Substitutions in a nanobody against a Streptomycetaceae oxidoreductase

The chemical problem at this site is that greasy and charged side chains sit close together on a patch of strands and loops. A binder has to cover nonpolar surface without leaving polar groups stranded away from water. The target is an oxidoreductase from Streptomycetaceae, possibly just one domain of it, and the binder is a 125-residue nanobody.

Target: MDHVACRGGENFLKVWSHSGGRDSVDCYANRGRTNFGGWWVDRISTGNNDLIYYDENGDSVKIERWHDITFPNRPPKVSTIEIL

Starting nanobody: QVQLVESGGGSVQAGGSLRLSCAASGKTSSIKQVGWFRQAPGKEREGVAALLIKYDITYYADSVKGRFTVSLDNAKNTVYLQMNSLKPEDTALYYCAAGIDGNTITRYEENYDYWGQGTQVTVSA

Numbering runs sequentially along each chain rather than following an antibody scheme. Every structure here is modelled, and every verdict on binding is a prediction drawn from that model, with nothing measured. Each mutant is built on the current lead and compared with it.

1. Tyr59Trp changes CDR2 of the starting design, which has no reliable docked structure from which to read contacts. Introducing it increases predicted affinity, and this mutant becomes the current lead. The indole lies against the target's His67 and Ile69. Its broader face probably covers that surface better than a phenol can.

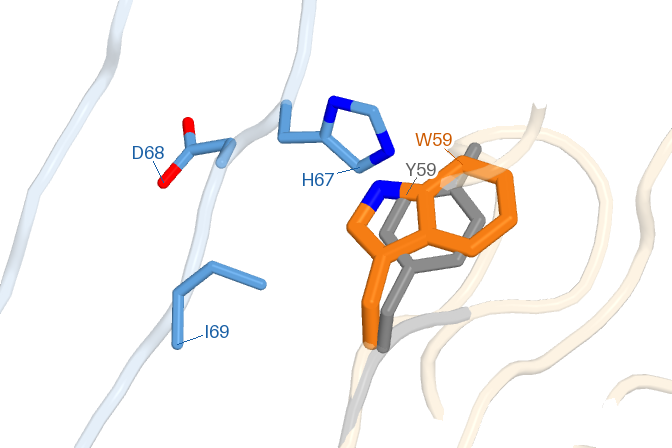
Tyr59Trp near target His67, Asp68 and Ile69, with the old side chain gray, the new one orange and target residues blue, as in all the close-ups. Here and below, any dashes link polar atoms that lie close in one sampled model; the discussion ignores those that don't recur across predictions.

2. Asn103Gln/Arg107Ile changes CDR3. Asn103 hydrogen-bonds to the target's Ser60 backbone and pairs main chain to main chain with its Lys62. Arg107 hydrogen-bonds to the target's Trp66 backbone, rests against its His67 and bonds to that histidine through its own main chain. Under this pair, predicted affinity drops sharply, and no convincing complex forms. Isoleucine cannot replace arginine's side-chain hydrogen bond, but the longer glutamine may also contribute.

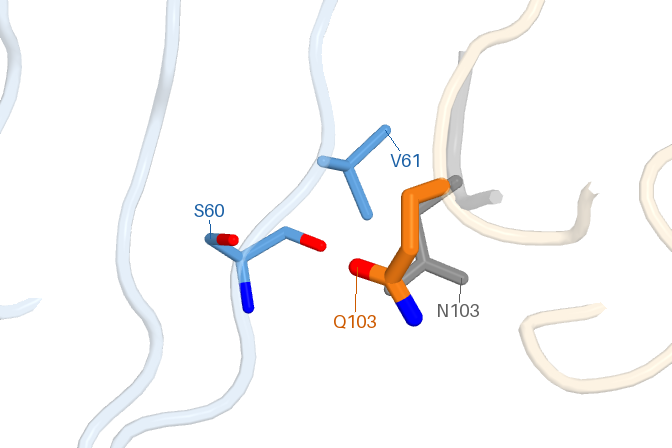
Asn103Gln beside target Ser60 and Val61.

3. Asn111Ser shortens a CDR3 residue that hydrogen-bonds to the target's Glu64. Here, predicted binding stays about where it was, so the lead keeps Asn111. Serine makes the bond too, which suggests that either small donor can serve the carboxylate.

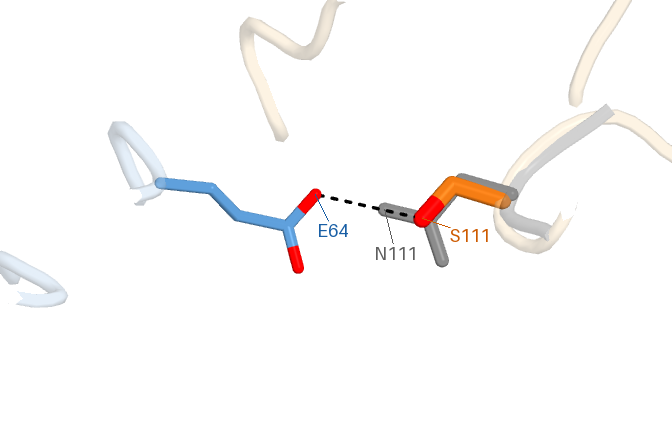
Asn111Ser beside target Glu64.

4. Thr106Ala/Tyr108Leu removes two CDR3 hydroxyls. Thr106 hydrogen-bonds to the target's Glu64, while Tyr108 lies against its Glu64 and His67 and bonds to its Arg65 backbone. The result is a large predicted regression from the current lead. The model finds no dependable placement. Neither new side chain can hydrogen-bond, a plausible cause, though the pair does not show which loss matters more.

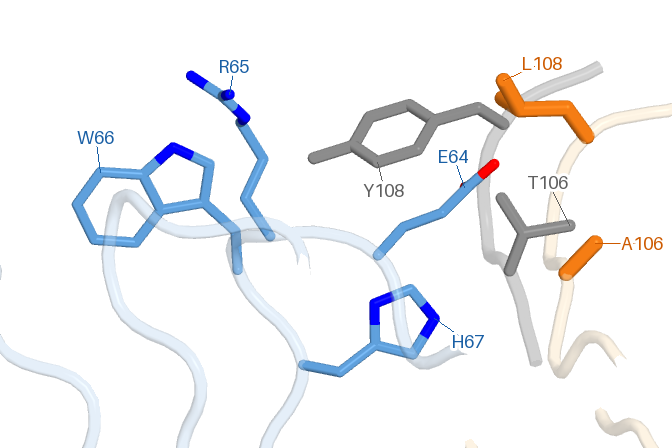
Thr106Ala/Tyr108Leu with target Glu64, Arg65, Trp66 and His67.

5. Ile105Phe enlarges a CDR3 residue that nestles among the target's Val61, Ile63 and Ile69 and pairs with its Lys62 backbone. Introducing it greatly decreases predicted affinity, and the docking becomes uncertain. Both residues are hydrophobic, so shape is the likely issue: a rigid ring may push the neighbouring backbones apart.

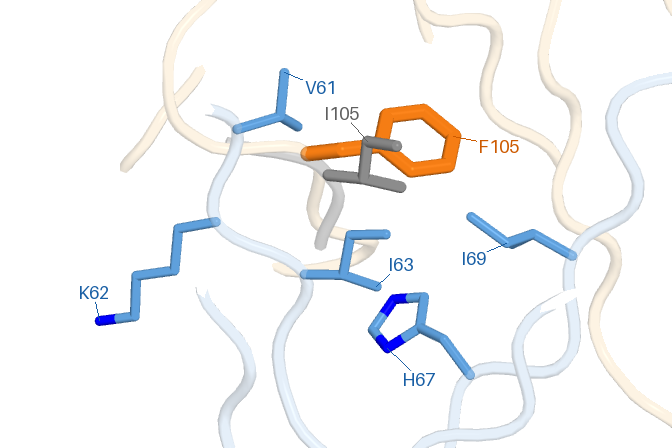
Ile105Phe among target Val61, Lys62, Ile63, His67 and Ile69.

6. Tyr108Trp replaces the phenol that touches the target's Glu64, His67 and Arg65 backbone. Under this substitution, predicted affinity goes down. Tryptophan keeps only the Glu64 contact. The position seems to suit tyrosine's particular geometry, with a ring against the histidine and a hydroxyl at the far end to reach the backbone.

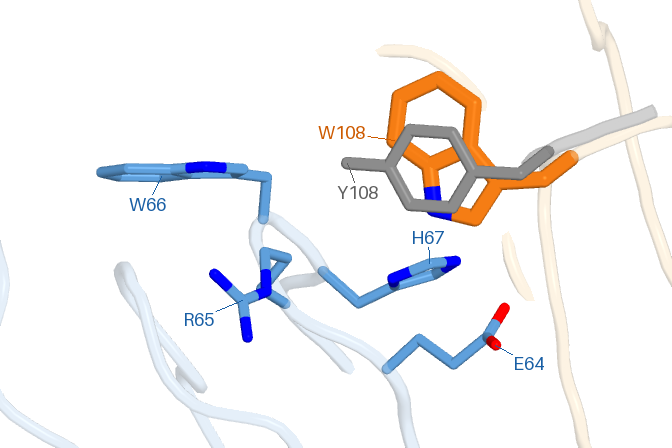
Tyr108Trp with target Glu64, Arg65, Trp66 and His67.

7. Trp59Tyr/Arg107Tyr alters both the tryptophan covering the target's His67 and Ile69 and the arginine engaging its Trp66 and His67. When it comes to this pair, predicted binding gets much worse, with no credible complex. Tyr59 already failed to dock reliably in the starting design, so the reversion could be enough, and we learn little about Tyr107.

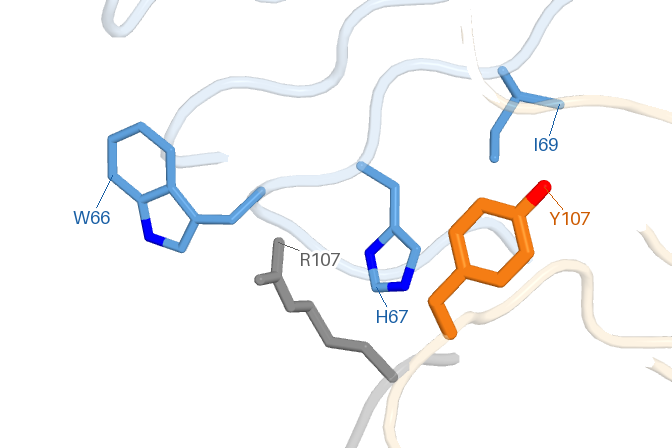
Arg107Tyr near target Trp66, His67 and Ile69.

8. Tyr55Arg/Asn111Thr replaces a CDR2 ring lying against the target's Asp59 and Val61, along with the amide bonded to its Glu64. The prediction is essentially no change from the current lead, which stays. Arg55 keeps the Val61 contact and hydrogen-bonds to the target's Ser60 backbone. Thr111 only grazes Glu64, and the binder's Leu52 loses touch with Val61. The gains and losses may simply cancel.

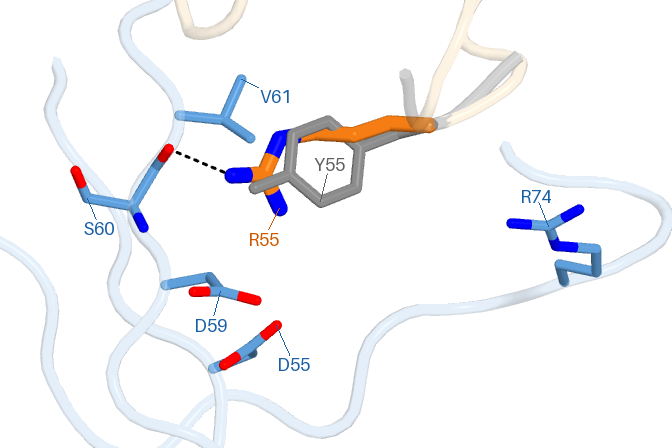
Tyr55Arg with target Asp55, Asp59, Ser60, Val61 and Arg74.

9. Asp56Asn/Trp59Phe changes two CDR2 residues. Asp56 just brushes the target's Arg74, and Trp59 covers its His67 and Ile69. Introducing the pair decreases predicted affinity steeply, and the model cannot settle on a complex. I suspect the smaller ring, given how tyrosine fares there, but the effect of Asn56 cannot be separated out.

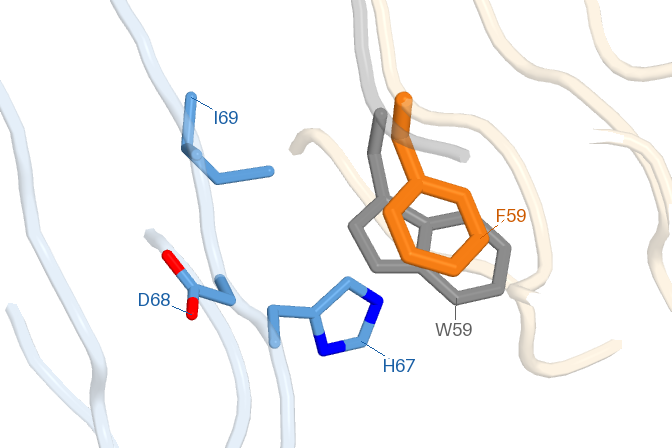
Trp59Phe near target His67, Asp68 and Ile69.

10. Tyr55Trp enlarges the ring resting on the target's Asp59 and Val61. Under this substitution, predicted affinity goes up, giving a new lead. Tryptophan touches the same residues, and the binder's neighbouring Lys54 now forms a salt bridge with target Asp59. The indole may cover the valine more fully while settling CDR2 where the charges can meet.

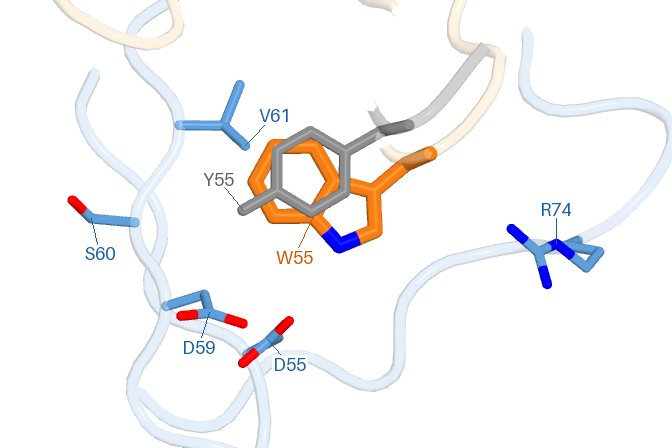
Tyr55Trp with target Asp55, Asp59, Ser60, Val61 and Arg74.

11. Trp55Tyr/Asn111Tyr restores the earlier ring over the target's Asp59 and Val61 and replaces the asparagine bonded to its Glu64. For this combination, predicted binding gets far worse, and no trustworthy pose remains. The previous lead docked with Tyr55 and differs from this mutant only at position 111, which implicates Tyr111. It is probably too bulky for a spot that accepts asparagine or serine.

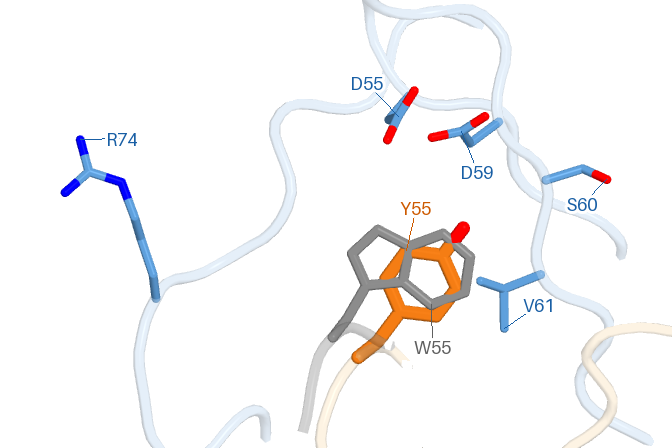
Trp55Tyr with target Asp55, Asp59, Ser60, Val61 and Arg74.

12. Arg107Leu changes only the arginine that bonds to the target's Trp66 backbone and His67. This is a large predicted step back from the current lead. Leucine hardly reaches His67, and the binder's Tyr108 loses both His67 and the Arg65 backbone. Binder Leu52 also leaves target Val61, although Ile105 picks up that valine and Asn103 bonds to the target's Ser60 backbone. Arginine's reach and hydrogen bonding appear to hold its neighbour in place too.

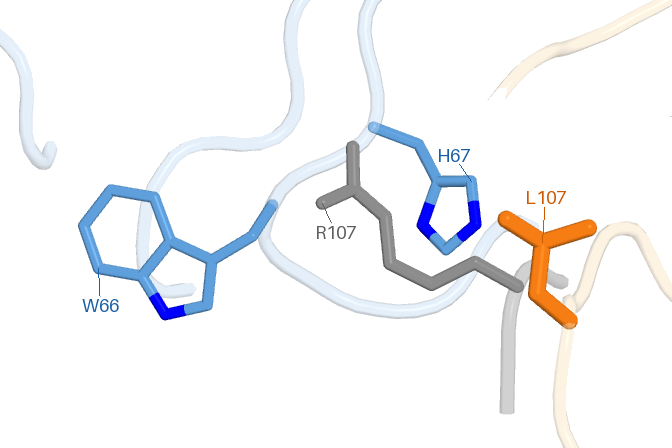
Arg107Leu beside target Trp66 and His67.

13. Ile57Leu moves a branch point in the CDR2 residue touching the target's Phe71. Introducing it strongly decreases predicted affinity, leaving no reliable pose. That single contact does not explain so large an effect. Isoleucine's branching next to the backbone may help shape the loop.

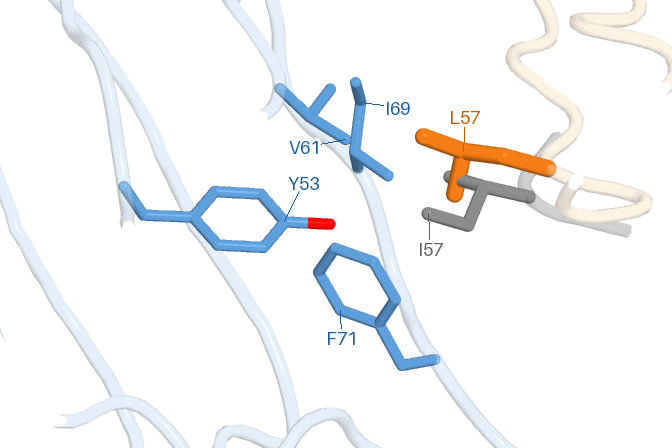
Ile57Leu with target Tyr53, Val61, Ile69 and Phe71.

14. Leu52Lys/Ile105Gly replaces two aliphatic residues. Leu52 in CDR2 touches the target's Val61, and Ile105 lies against its Ile63 and Ile69 while pairing with the Lys62 and Glu64 backbone. Under these substitutions, predicted affinity falls a long way, and the binder has no clear placement. A charge beside the valine could be responsible, as could the cavity and added flexibility left by glycine.

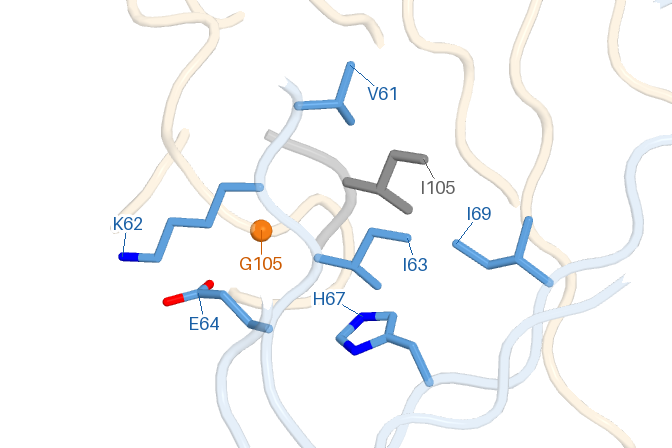
Ile105Gly, laid onto the earlier design's pose, with target Val61, Lys62, Ile63, Glu64, His67 and Ile69.

15. Asp56Gly/Thr104Ile changes Asp56, which by now has no consistent target contact, and Thr104 in CDR3, which leans on the target's Lys62 and Glu64. With this pair, predicted binding gets better, and both substitutions enter the lead. Gly56 makes no steady contact either, Ile104 touches just Lys62, and the binder's Ile105 regains target Val61. Isoleucine may suit lysine's hydrocarbon stem, or glycine may relax the CDR2 turn, and neither can be credited alone.

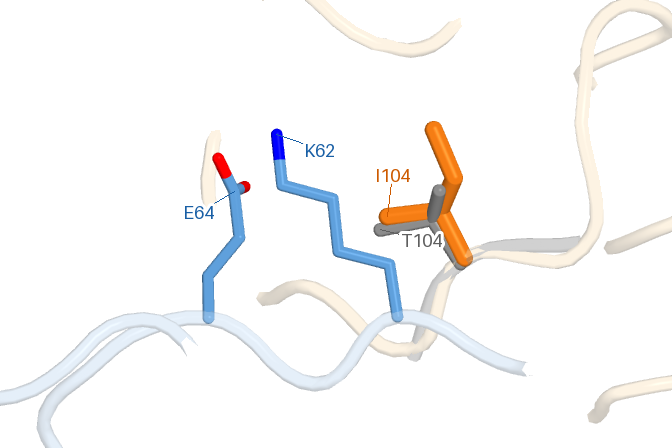
Thr104Ile beside target Lys62 and Glu64.

16. Leu52Phe/Tyr108Ala enlarges the leucine on the target's Val61 and truncates the tyrosine spanning its Glu64, Arg65 and His67. The model predicts a severe regression from the current lead and offers no firm complex. Losing both ring and hydroxyl at position 108 is a likely cause, given mutant 6, though Phe52 may also crowd the interface.

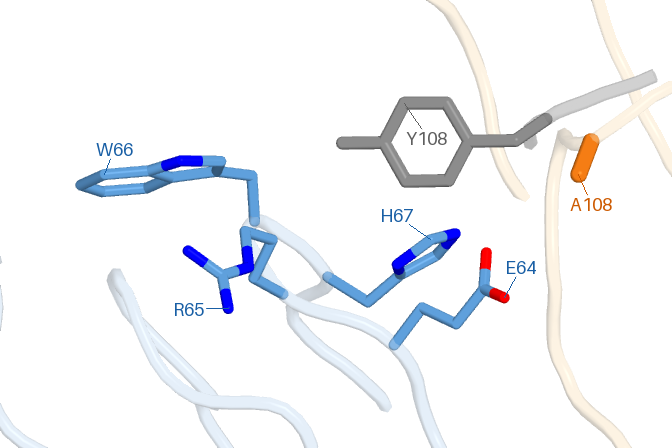
Tyr108Ala with target Glu64, Arg65, Trp66 and His67.

17. Gln33Ser/Asn103Tyr changes a CDR1 residue with no lasting target contact and a CDR3 residue now held only by backbone pairing with the target's Lys62. Introducing the pair increases predicted affinity, and both are carried forward. Ser33 still has no steady contact, Tyr103 keeps the pairing, and the binder's Ile105 trades target Val61 for His67. These contacts do not clearly explain the gain or assign it to either substitution.

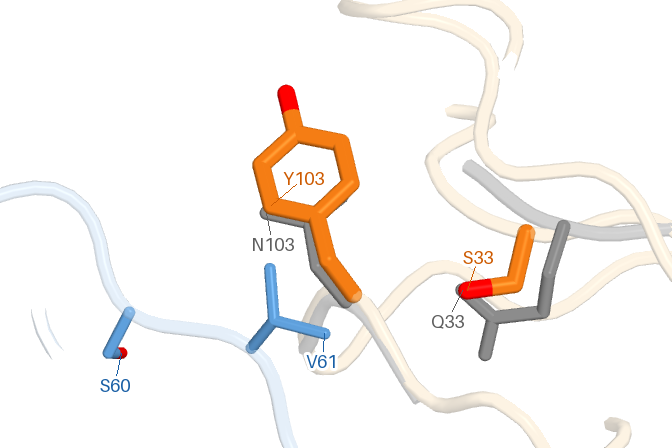
Gln33Ser/Asn103Tyr, with target Ser60 and Val61 drawn.

18. Thr106Val swaps a hydroxyl for a methyl in the residue that both touches and hydrogen-bonds to the target's Glu64. Under this substitution, predicted affinity goes down sharply, and the docking is no longer dependable. Valine has nearly the same shape as threonine, so the hydroxyl's bond to the carboxylate is very likely what matters.

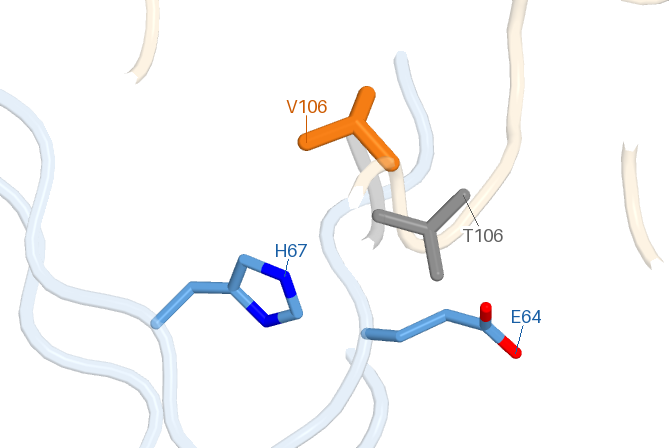
Thr106Val, laid onto the earlier design's pose, beside target Glu64 and His67.

19. Thr106Pro puts a ring in place of the same threonine bonded to the target's Glu64. Here, predicted binding gets much worse, with no well-defined complex. Proline also lacks the hydroxyl, and it may distort the main chain next to the backbone pairing made by binder Ile105.

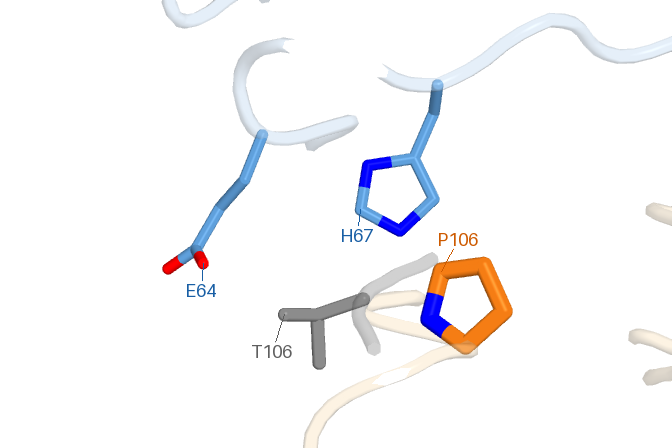
Thr106Pro beside target Glu64 and His67.

The best design overall is mutant 17, which carries Gln33Ser/Tyr55Trp/Asp56Gly/Tyr59Trp/Asn103Tyr/Thr104Ile. It has a confidently modelled interface and is predicted to bind far better than the start.

Final nanobody: QVQLVESGGGSVQAGGSLRLSCAASGKTSSIKSVGWFRQAPGKEREGVAALLIKWGITWYADSVKGRFTVSLDNAKNTVYLQMNSLKPEDTALYYCAAGIDGYIITRYEENYDYWGQGTQVTVSA

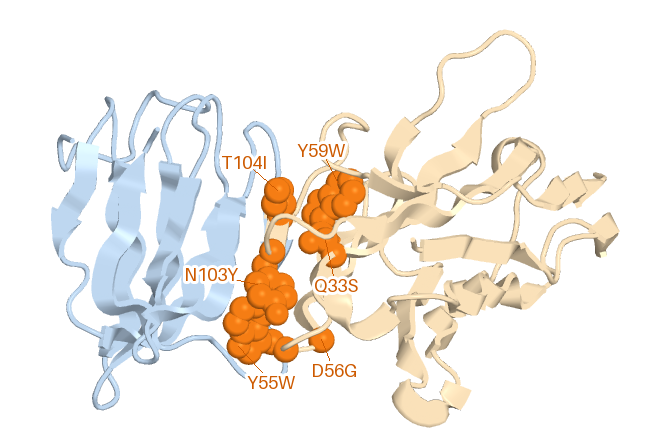
The whole final complex, with the target pale blue, the binder pale orange and the side chains that differ from the start as orange spheres.

So what does this target want? The predictions favor a CDR3 that runs alongside the target's strand, with binder positions 103 and 105 pairing with the backbone at Lys62 and Glu64. They favor isoleucine at 105 against the target's Ile63, His67 and Ile69. The polar side chains that follow look just as specific: Thr106 for target Glu64, Arg107 for the Trp66 backbone and His67, and Tyr108 for the Arg65 backbone and His67. A small donor, asparagine or serine, suits binder position 111.

In CDR2, the predictions favor broad aromatic faces. Trp55 covers the target's Asp59 and Val61, with binder Lys54 supplying a salt bridge. Trp59 covers the target's His67 and Ile69 and, in the final model, bonds to its Asp68 backbone. Keep Ile57 against target Phe71 and, on weaker evidence, Leu52 against Val61. The binder's Ser33, Gly56, Tyr103 and Ile104 are supported only in the pairs in which they arrived.

The models disfavor nonpolar replacements at binder positions 106 and 107, extra bulk at 105, 108 and 111, and a smaller ring at 59. Be wary of swaps that look conservative, since Ile57Leu and Thr106Val each bring a large predicted loss.